Substitutions in a minibinder against a putative nickel-responsive regulator

Target, the putative nickel-responsive regulator (possibly a single domain of it): MSRIVRFGVSVPRELLEEFDKILKYMGFRDRSKAIQVAMRNLLSEYRWMKDIKGICTGAIIILFDHTVRGLEDMLTHVQHDFTDIITSTMHIHLDEKNCLEIIAVKGESSSIKDLAYKLTTIRGVKQLKIAVVAV

Starting binder: RTPIEEFVDELMRNRTAEAPFYLLDDGREVVIRVRATVEERDGKPHVDTDPDPDPAATLDFIERFGLSLLAEIVANQ

Predicted complex (target, then binder):
């Protein structure tokens, strides 16, 4: 039997409102269940990334809110530290808030994972996906 | 040459390109317009694309052509 632990989090109001609107539609009983599913999905993605080794090629794809002050400067600054694995980037304007950036990469899987980790923790980055294969 | 190869040749040569791309949607031909610019960041290409007015067309373009476009840009370096 797993012991239940309680904790609190701070979230943007708009994010929580959107989250709450879809809970019932997606069949979740409450926030706790939905958050547990989100946590398991994050862990599953991390495990997939951990299993890839050696030289890889592919892309990191990020969805972000370009209206967040300083976000684009921070994205560029972080990528500056990984020029040895970045081969090109593509910026796509999706709508008034959302941009998609595709970062083509080639290099050690550990370096690609480091870049992805640093990008995913920047305020305003909504989603990050990694699509690489071993070379 | 493919439409992607032609688009990338124009983009890399002129630093900007605009072209129609044709998709099939349930047997019907749908056209999307793609405009892009490229600049260098740290010696690597950075491409900026304008949004298509139709979000579904933009997503379909990304799904069908996005990685091919990036791969061709890398090959063009």
């Amino acid at each position: 039997m797993s012991r239940i632990v309680r904790f609190g989090v701070s979230v943007p109001r708009e994010l929580l409102e959107e989250f709450d609107k879809i809970l019932k539609y997606m069949g979740f009983r409450d926030r706790s269940k939905a958050i547990q599913v989100a946590m398991r999905n994050l862990l599953s993605e991390y495990r997939w990334m951990k299993d890839i080794k050696g030289i890889c090629t592919g892309a990191i794809i990020i969805l972000f809110d370009h209206t967040v002050r300083g976000l684009e400067d921070m994205l560029t600054h972080v990528q500056h530290d990984f020029t040895d694995i970045i081969t090109s980037t593509m910026h796509i304007h999706l709508d008034e808030k959302n941009c998609l950036e595709i970062i083509a990469v080639k290099g050690e899987s550990s370096s690609i994972k480091d870049l992805a980790y640093k990008l995913t923790t920047i305020r305003g980055v909504k989603q990050l996906k990694i699509a690489v294969v071993a070379v | 040459r493919t439409p992607i190869e032609e688009f990338v040749d124009e983009l890399m040569r002129n630093r900007t390109a605009e072209a129609p791309f044709y998709l099939l949607d349930d047997g019907r031909e749908v056209v999307i317009r793609v405009r892009a610019t490229v600049e260098e960041r740290d010696g690597k290409p950075h491409v900026d694309t304008d949004p298509d007015p139709d979000p579904a067309a933009t997503l379909d373009f990304i799904e069908r052509f996005g990685l091919s476009l990036l791969a061709e840009i890398v090959a063009n370096q």

All structures, and all judgments of whether binding rose, fell or held, were computed rather than measured.

Round 1. With V47->W, the model indicated, binding would probably be compromised. In the template (the best design so far), V47 of the binder's third strand formed backbone hydrogen bonds with target T89 and H91 and rested against M90. The variant could not be placed reliably, perhaps because the bulky indole disturbed this strand pairing.

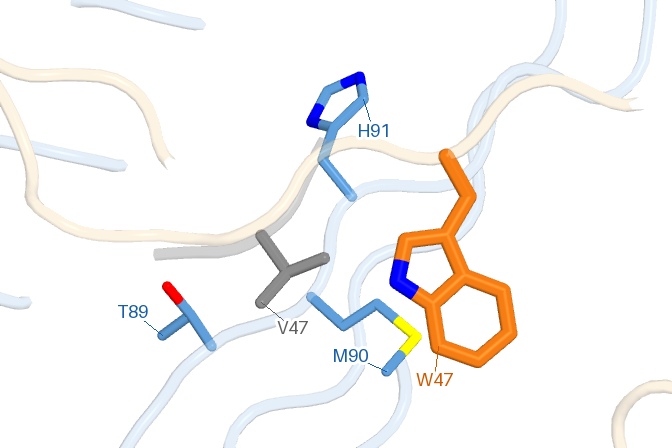
V47->W overlaid on the template pose near target T89, M90 and H91, with the old side chain gray, the new one orange and target residues blue. Dashes in these pictures mark polar contacts in a single prediction; a bond that most other predictions lack is treated as absent in the text.

Round 2. Per the model, binding after L70->Y moved downward. L70, in the binder's second helix, had lain against target M90 and I102, whereas the tyrosine variant gave no dependable complex. A hydroxyl may have been costly to bury on that nonpolar surface.

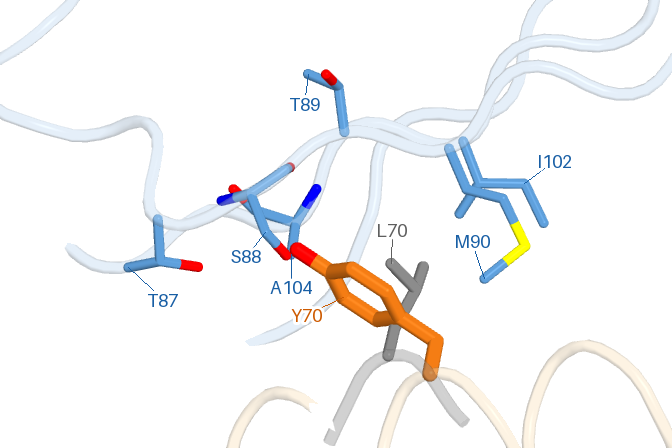
L70->Y overlaid on the template pose near target S88, M90, I102 and A104.

Round 3. With T58->V, the binder was predicted to hold the target less firmly. T58, in a binder loop, had leaned on target L94, and the variant's placement was uncertain. Valine keeps threonine's shape and should suit a leucine neighbor, so the contacts did not explain the loss.

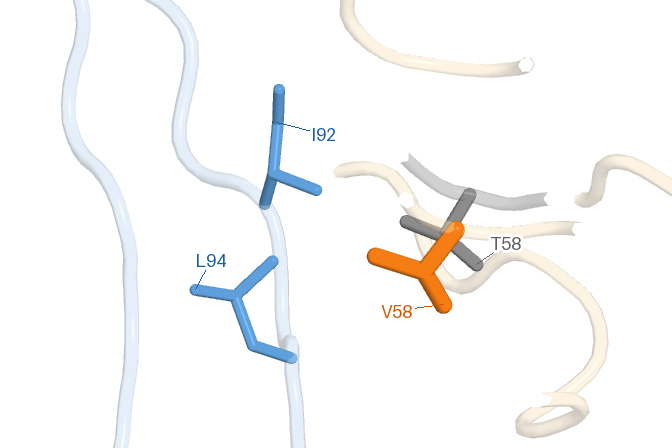
T58->V beside target I92 and L94.

Round 4. Following P45->N + I62->A + G66->S, predicted binding was essentially unaltered, although the pose shifted. P45 had met target S88 and paired with the T89 backbone, while N45 only grazed T87. In the helix, A62 gave up target I92 and L100, and S66 took over the I92 contact. Binder D48 and T49 gained hydrogen bonds to target T89, possibly offsetting those lost by D42 and K44. The template was kept.

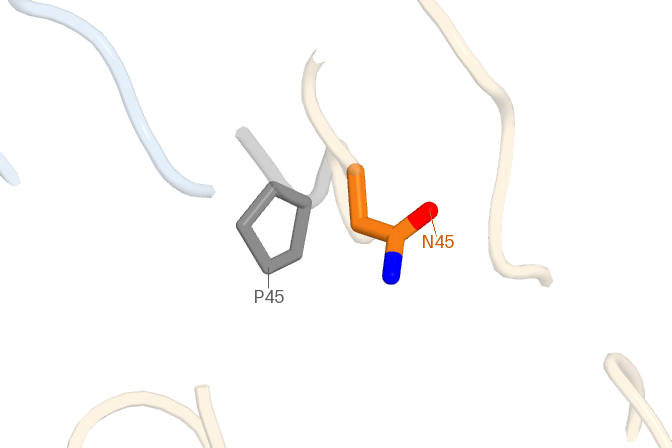
P45->N, with the old binder overlaid on the new pose and no target residue near enough to draw.

Round 5. The L70->W variant was modelled as roughly equivalent to the template and was not adopted. W70 retained target M90 and I102 and reached G58 and A59, while binder I62 lost target I92 and L100. The site evidently had room for a large ring, so size alone was unlikely to explain the tyrosine result.

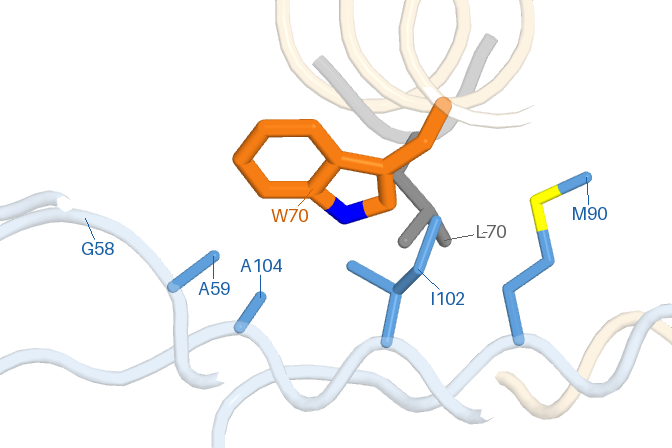
L70->W near target G58, A59, M90 and I102, with the old binder overlaid on the new pose.

Round 6. Given R41->L, computed binding stayed about level. R41, on the binder's second strand, had brushed target T76, and L41 brushed H80 instead, suggesting a peripheral position. Contacts gained elsewhere, including binder L67 with target I61, brought no clear benefit, and the template stood.

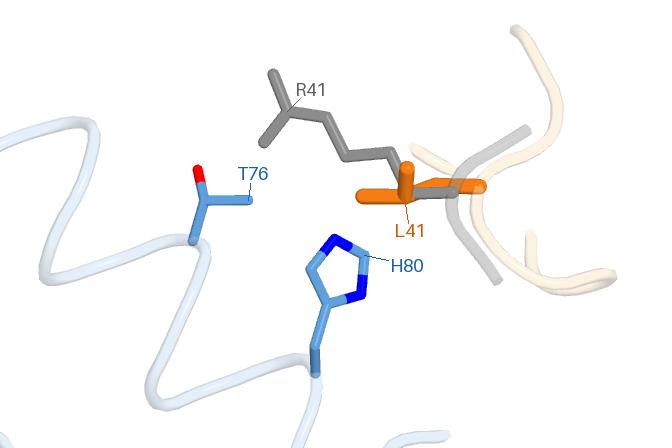
R41->L beside target T76 and H80.

Round 7. With K44->F + P45->I + V74->R, binding would probably be impaired, according to the model. Binder K44 had hydrogen-bonded to the backbone of target T83 and I86, which a phenylalanine side chain cannot do. P45 had joined the strand pairing, and V74 had touched target T87. No trustworthy complex emerged, and the loss could not be assigned to one substitution.

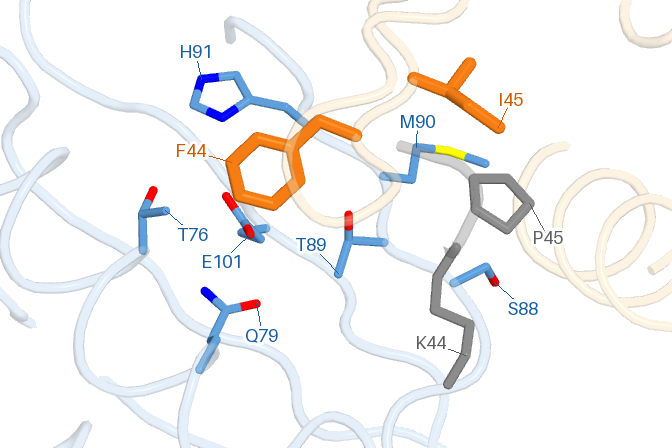
K44->F + P45->I overlaid on the template pose near target Q79, S88, T89 and H91.

Round 8. Modelled binding after V47->R + P51->I + I73->K moved downward, with no reliable arrangement of the chains. Binder V47 and, more loosely, I73 had adjoined target M90, while P51 had rested on H93. Placing positive charges near the methionine may have been unfavorable, though no substitution was isolated.

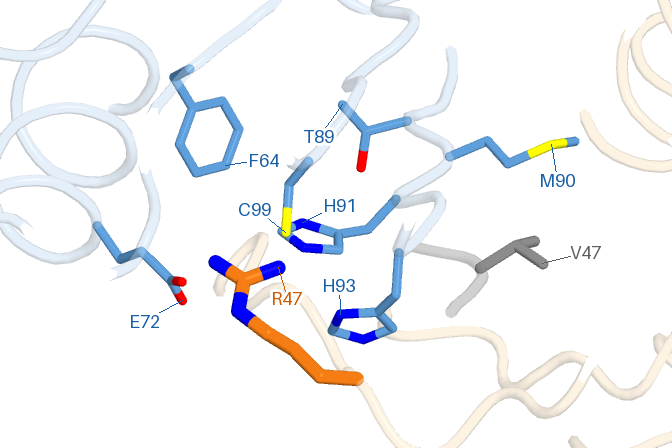
V47->R overlaid on the template pose near target E72, T89, M90, H91 and H93.

Round 9. With R41->Q + P45->M + L70->I, the binder was expected to grip the target less firmly, and its position was unresolved. Position 41 had already tolerated leucine, which cast more suspicion on the other changes. These removed the proline beside target S88 and put a beta-branched residue, less suited to helices, over M90 and I102.

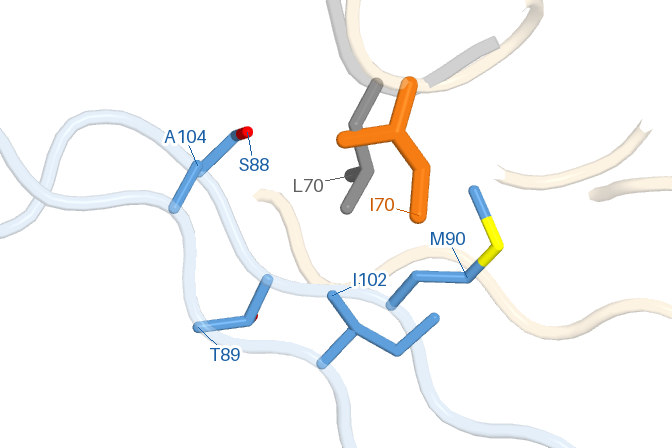
L70->I overlaid on the template pose near target M90, I102 and A104.

Round 10. Following V47->F + P51->S + L70->K, predicted binding was reduced, and the model found no convincing complex. The substitutions enlarged a residue of the paired strand, removed the proline against target H93, and put a charge where leucine had covered M90 and I102. Any of these could have contributed.

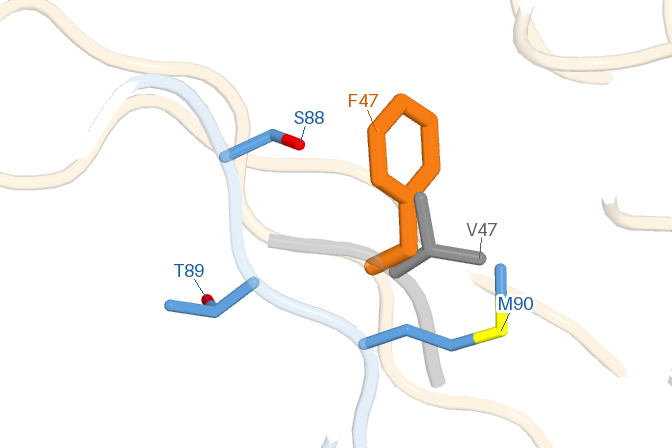
V47->F beside target S88, T89 and M90.

Round 11. The P45->S variant was predicted to be a weaker binder and lacked a well-defined pose. Proline's ring had lain against target S88 and may have held the backbone ready to pair with T89. That fitted round 4, where losing it was tolerated only alongside other substitutions and a shifted pose.

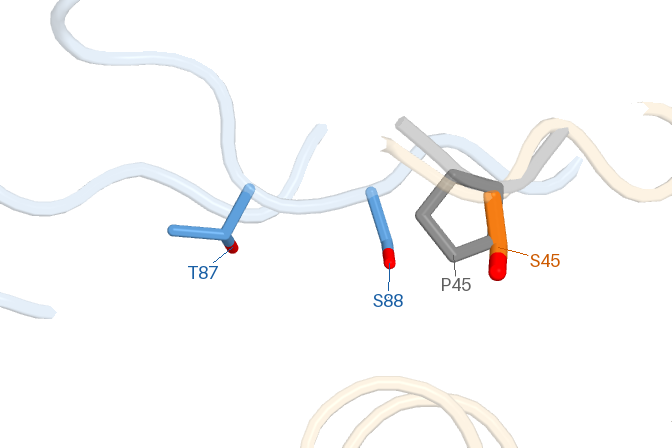
P45->S beside target T87 and S88.

Round 12. Given T49->A, computed binding rose sharply, and this variant became the template. T49 had touched target M90 and hydrogen-bonded to the H91 backbone. A49 gave up the M90 contact but paired its backbone with both H91 and H93, so the smaller side chain may have let the strands settle together. In the helix, binder I62 moved from target I92 and L100 to L94, and E63 gained I61 and L100.

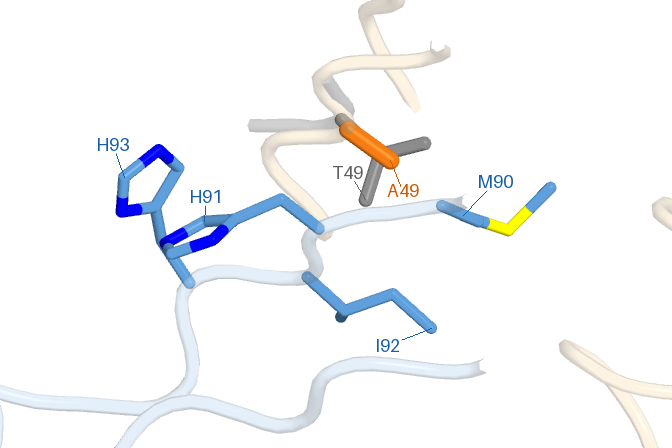
T49->A beside target M90, H91, I92 and H93.

Round 13. With L69->F + I73->L + V74->L, modelled binding would probably be little changed. F69 lay against target M90 as leucine had, L73 merely skimmed S88, and L74 lost valine's faint contacts. These helix substitutions preserved nonpolar character without covering new target surface themselves, and they were not carried forward.

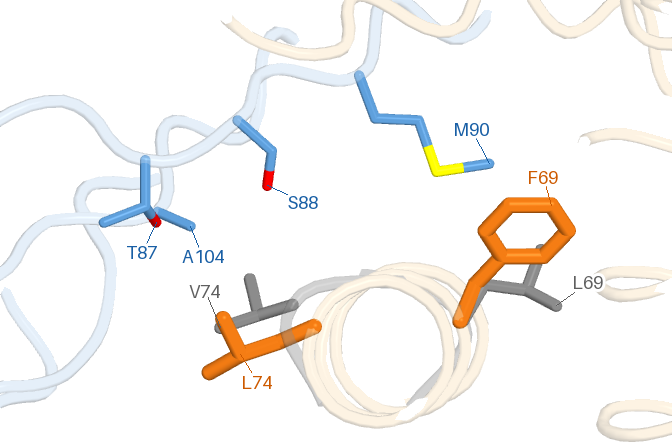
L69->F + V74->L near target T87, S88, M90 and A104.

Round 14. Per the model, binding after D50->W + P55->A + V74->I moved upward, making this the new template. D50 had scarcely reached target H93, whereas W50 set its broad ring against it. Loop position 55 stayed clear of the target, and I74 grazed T87, S88 and A104 as valine had. Elsewhere, binder K44 gained packing against target I86, and L67 against I102. The tryptophan was a plausible contributor but was not tested alone.

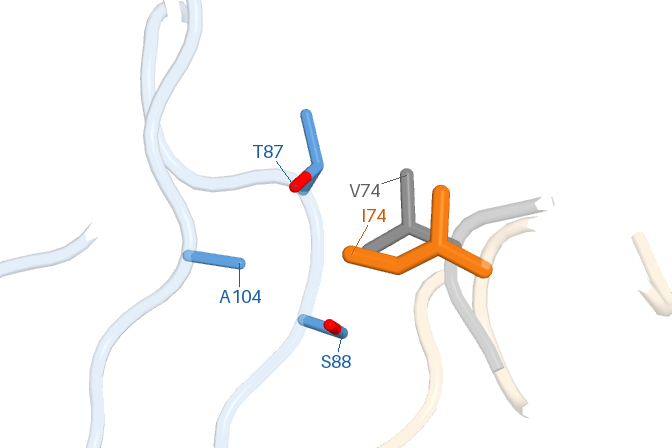
V74->I beside target T87, S88 and A104.

Round 15. With D25->H + H46->Y + L67->F, the binder was predicted to hold the target far less firmly. Position 25 made no lasting target contact. Y46 traded histidine's hydrogen bond to target T89 for one to H91 and lay against both residues. F67 kept target I61 but lost I102, and binder I62 and E63 lost target L94 and I61, respectively. Poorer seating of the helix was one possible cause.

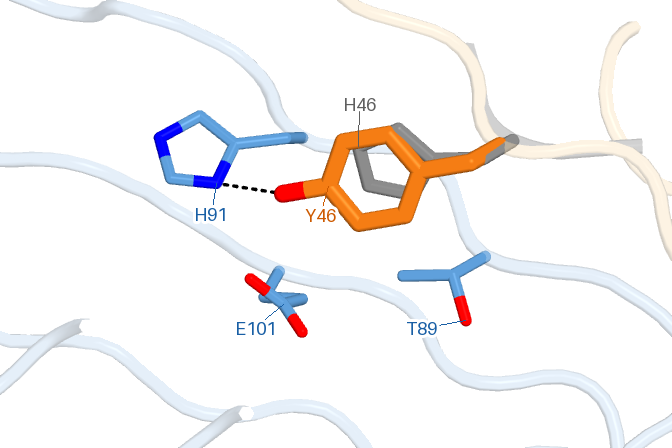
H46->Y beside target T89, H91 and E101.

Round 16. Following H46->Y + A56->S + R64->K, computed binding was about the same, and the template was retained. Y46 rested against target T89 in place of the hydrogen bond, while binder positions 56 and 64 stayed off the interface. Tyrosine was thus tolerable here and probably not the sole cause of the previous round's drop.

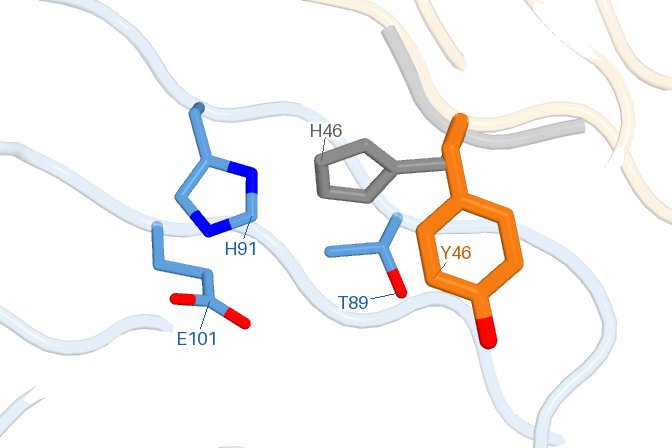
H46->Y near target T89, H91 and E101.

Round 17. The K44->Q + D48->N + L70->F variant was modelled as a much weaker binder. Q44 still touched target T87 but lost lysine's hydrogen bonds to the T83 and I86 backbone. N48 preserved the bond to target H93, and F70 added S88 and T89 to leucine's contacts, while binder I62 and E63 lost target L94 and I61, respectively. Since position 70 had accepted tryptophan earlier, the missing lysine was a reasonable suspect, though unproven.

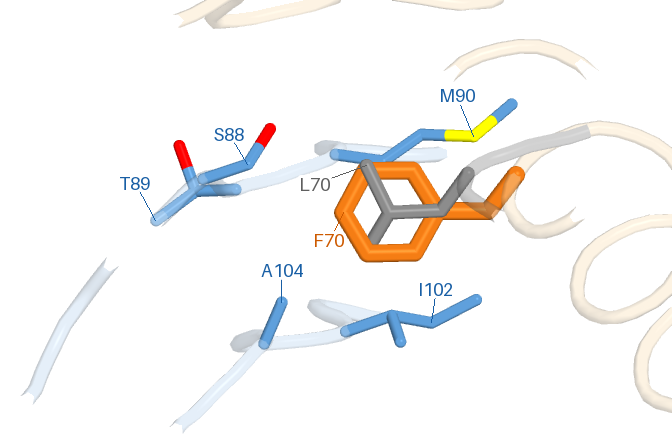
L70->F beside target S88, T89, M90, I102 and A104.

The best design came from round 14 and carried T49->A + D50->W + P55->A + V74->I. Its interface was modelled with confidence, and its predicted binding was far better than that of the starting binder.

Final binder: RTPIEEFVDELMRNRTAEAPFYLLDDGREVVIRVRATVEERDGKPHVDAWPDPDAAATLDFIERFGLSLLAEIIANQ

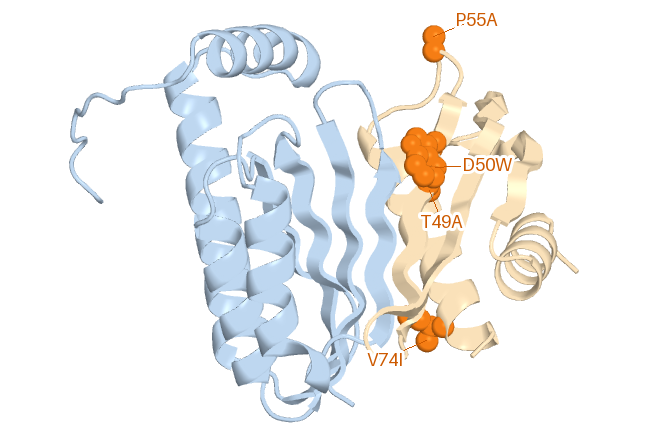
The final complex, with the target pale blue, the binder pale orange and the substituted side chains as orange spheres.

The predictions favored a binder strand paired with the target's T89 to H93 segment through the backbones of P45, V47 and A49. They preferred proline at 45, compact valine at 47 and alanine at 49, the last being the only substitution shown to help by itself. Along this strand, K44 bonded to the backbone of target T83 and I86, H46 bonded to T89, and D48 and W50 offered H93 a polar partner and an aromatic face.

The favored helix covered the neighboring nonpolar surface, with binder I62 on target L94, L67 on I61 and I102, L69 on M90, and L70 on M90, I102 and A104. Binder E63 added a salt bridge to target K129. The predictions argued against bulky residues at 47, tyrosine at 70, serine at 45 and valine at 58. Less certainly, since those changes came in combinations, they also disfavored replacing K44 or L67 and putting charges near target M90.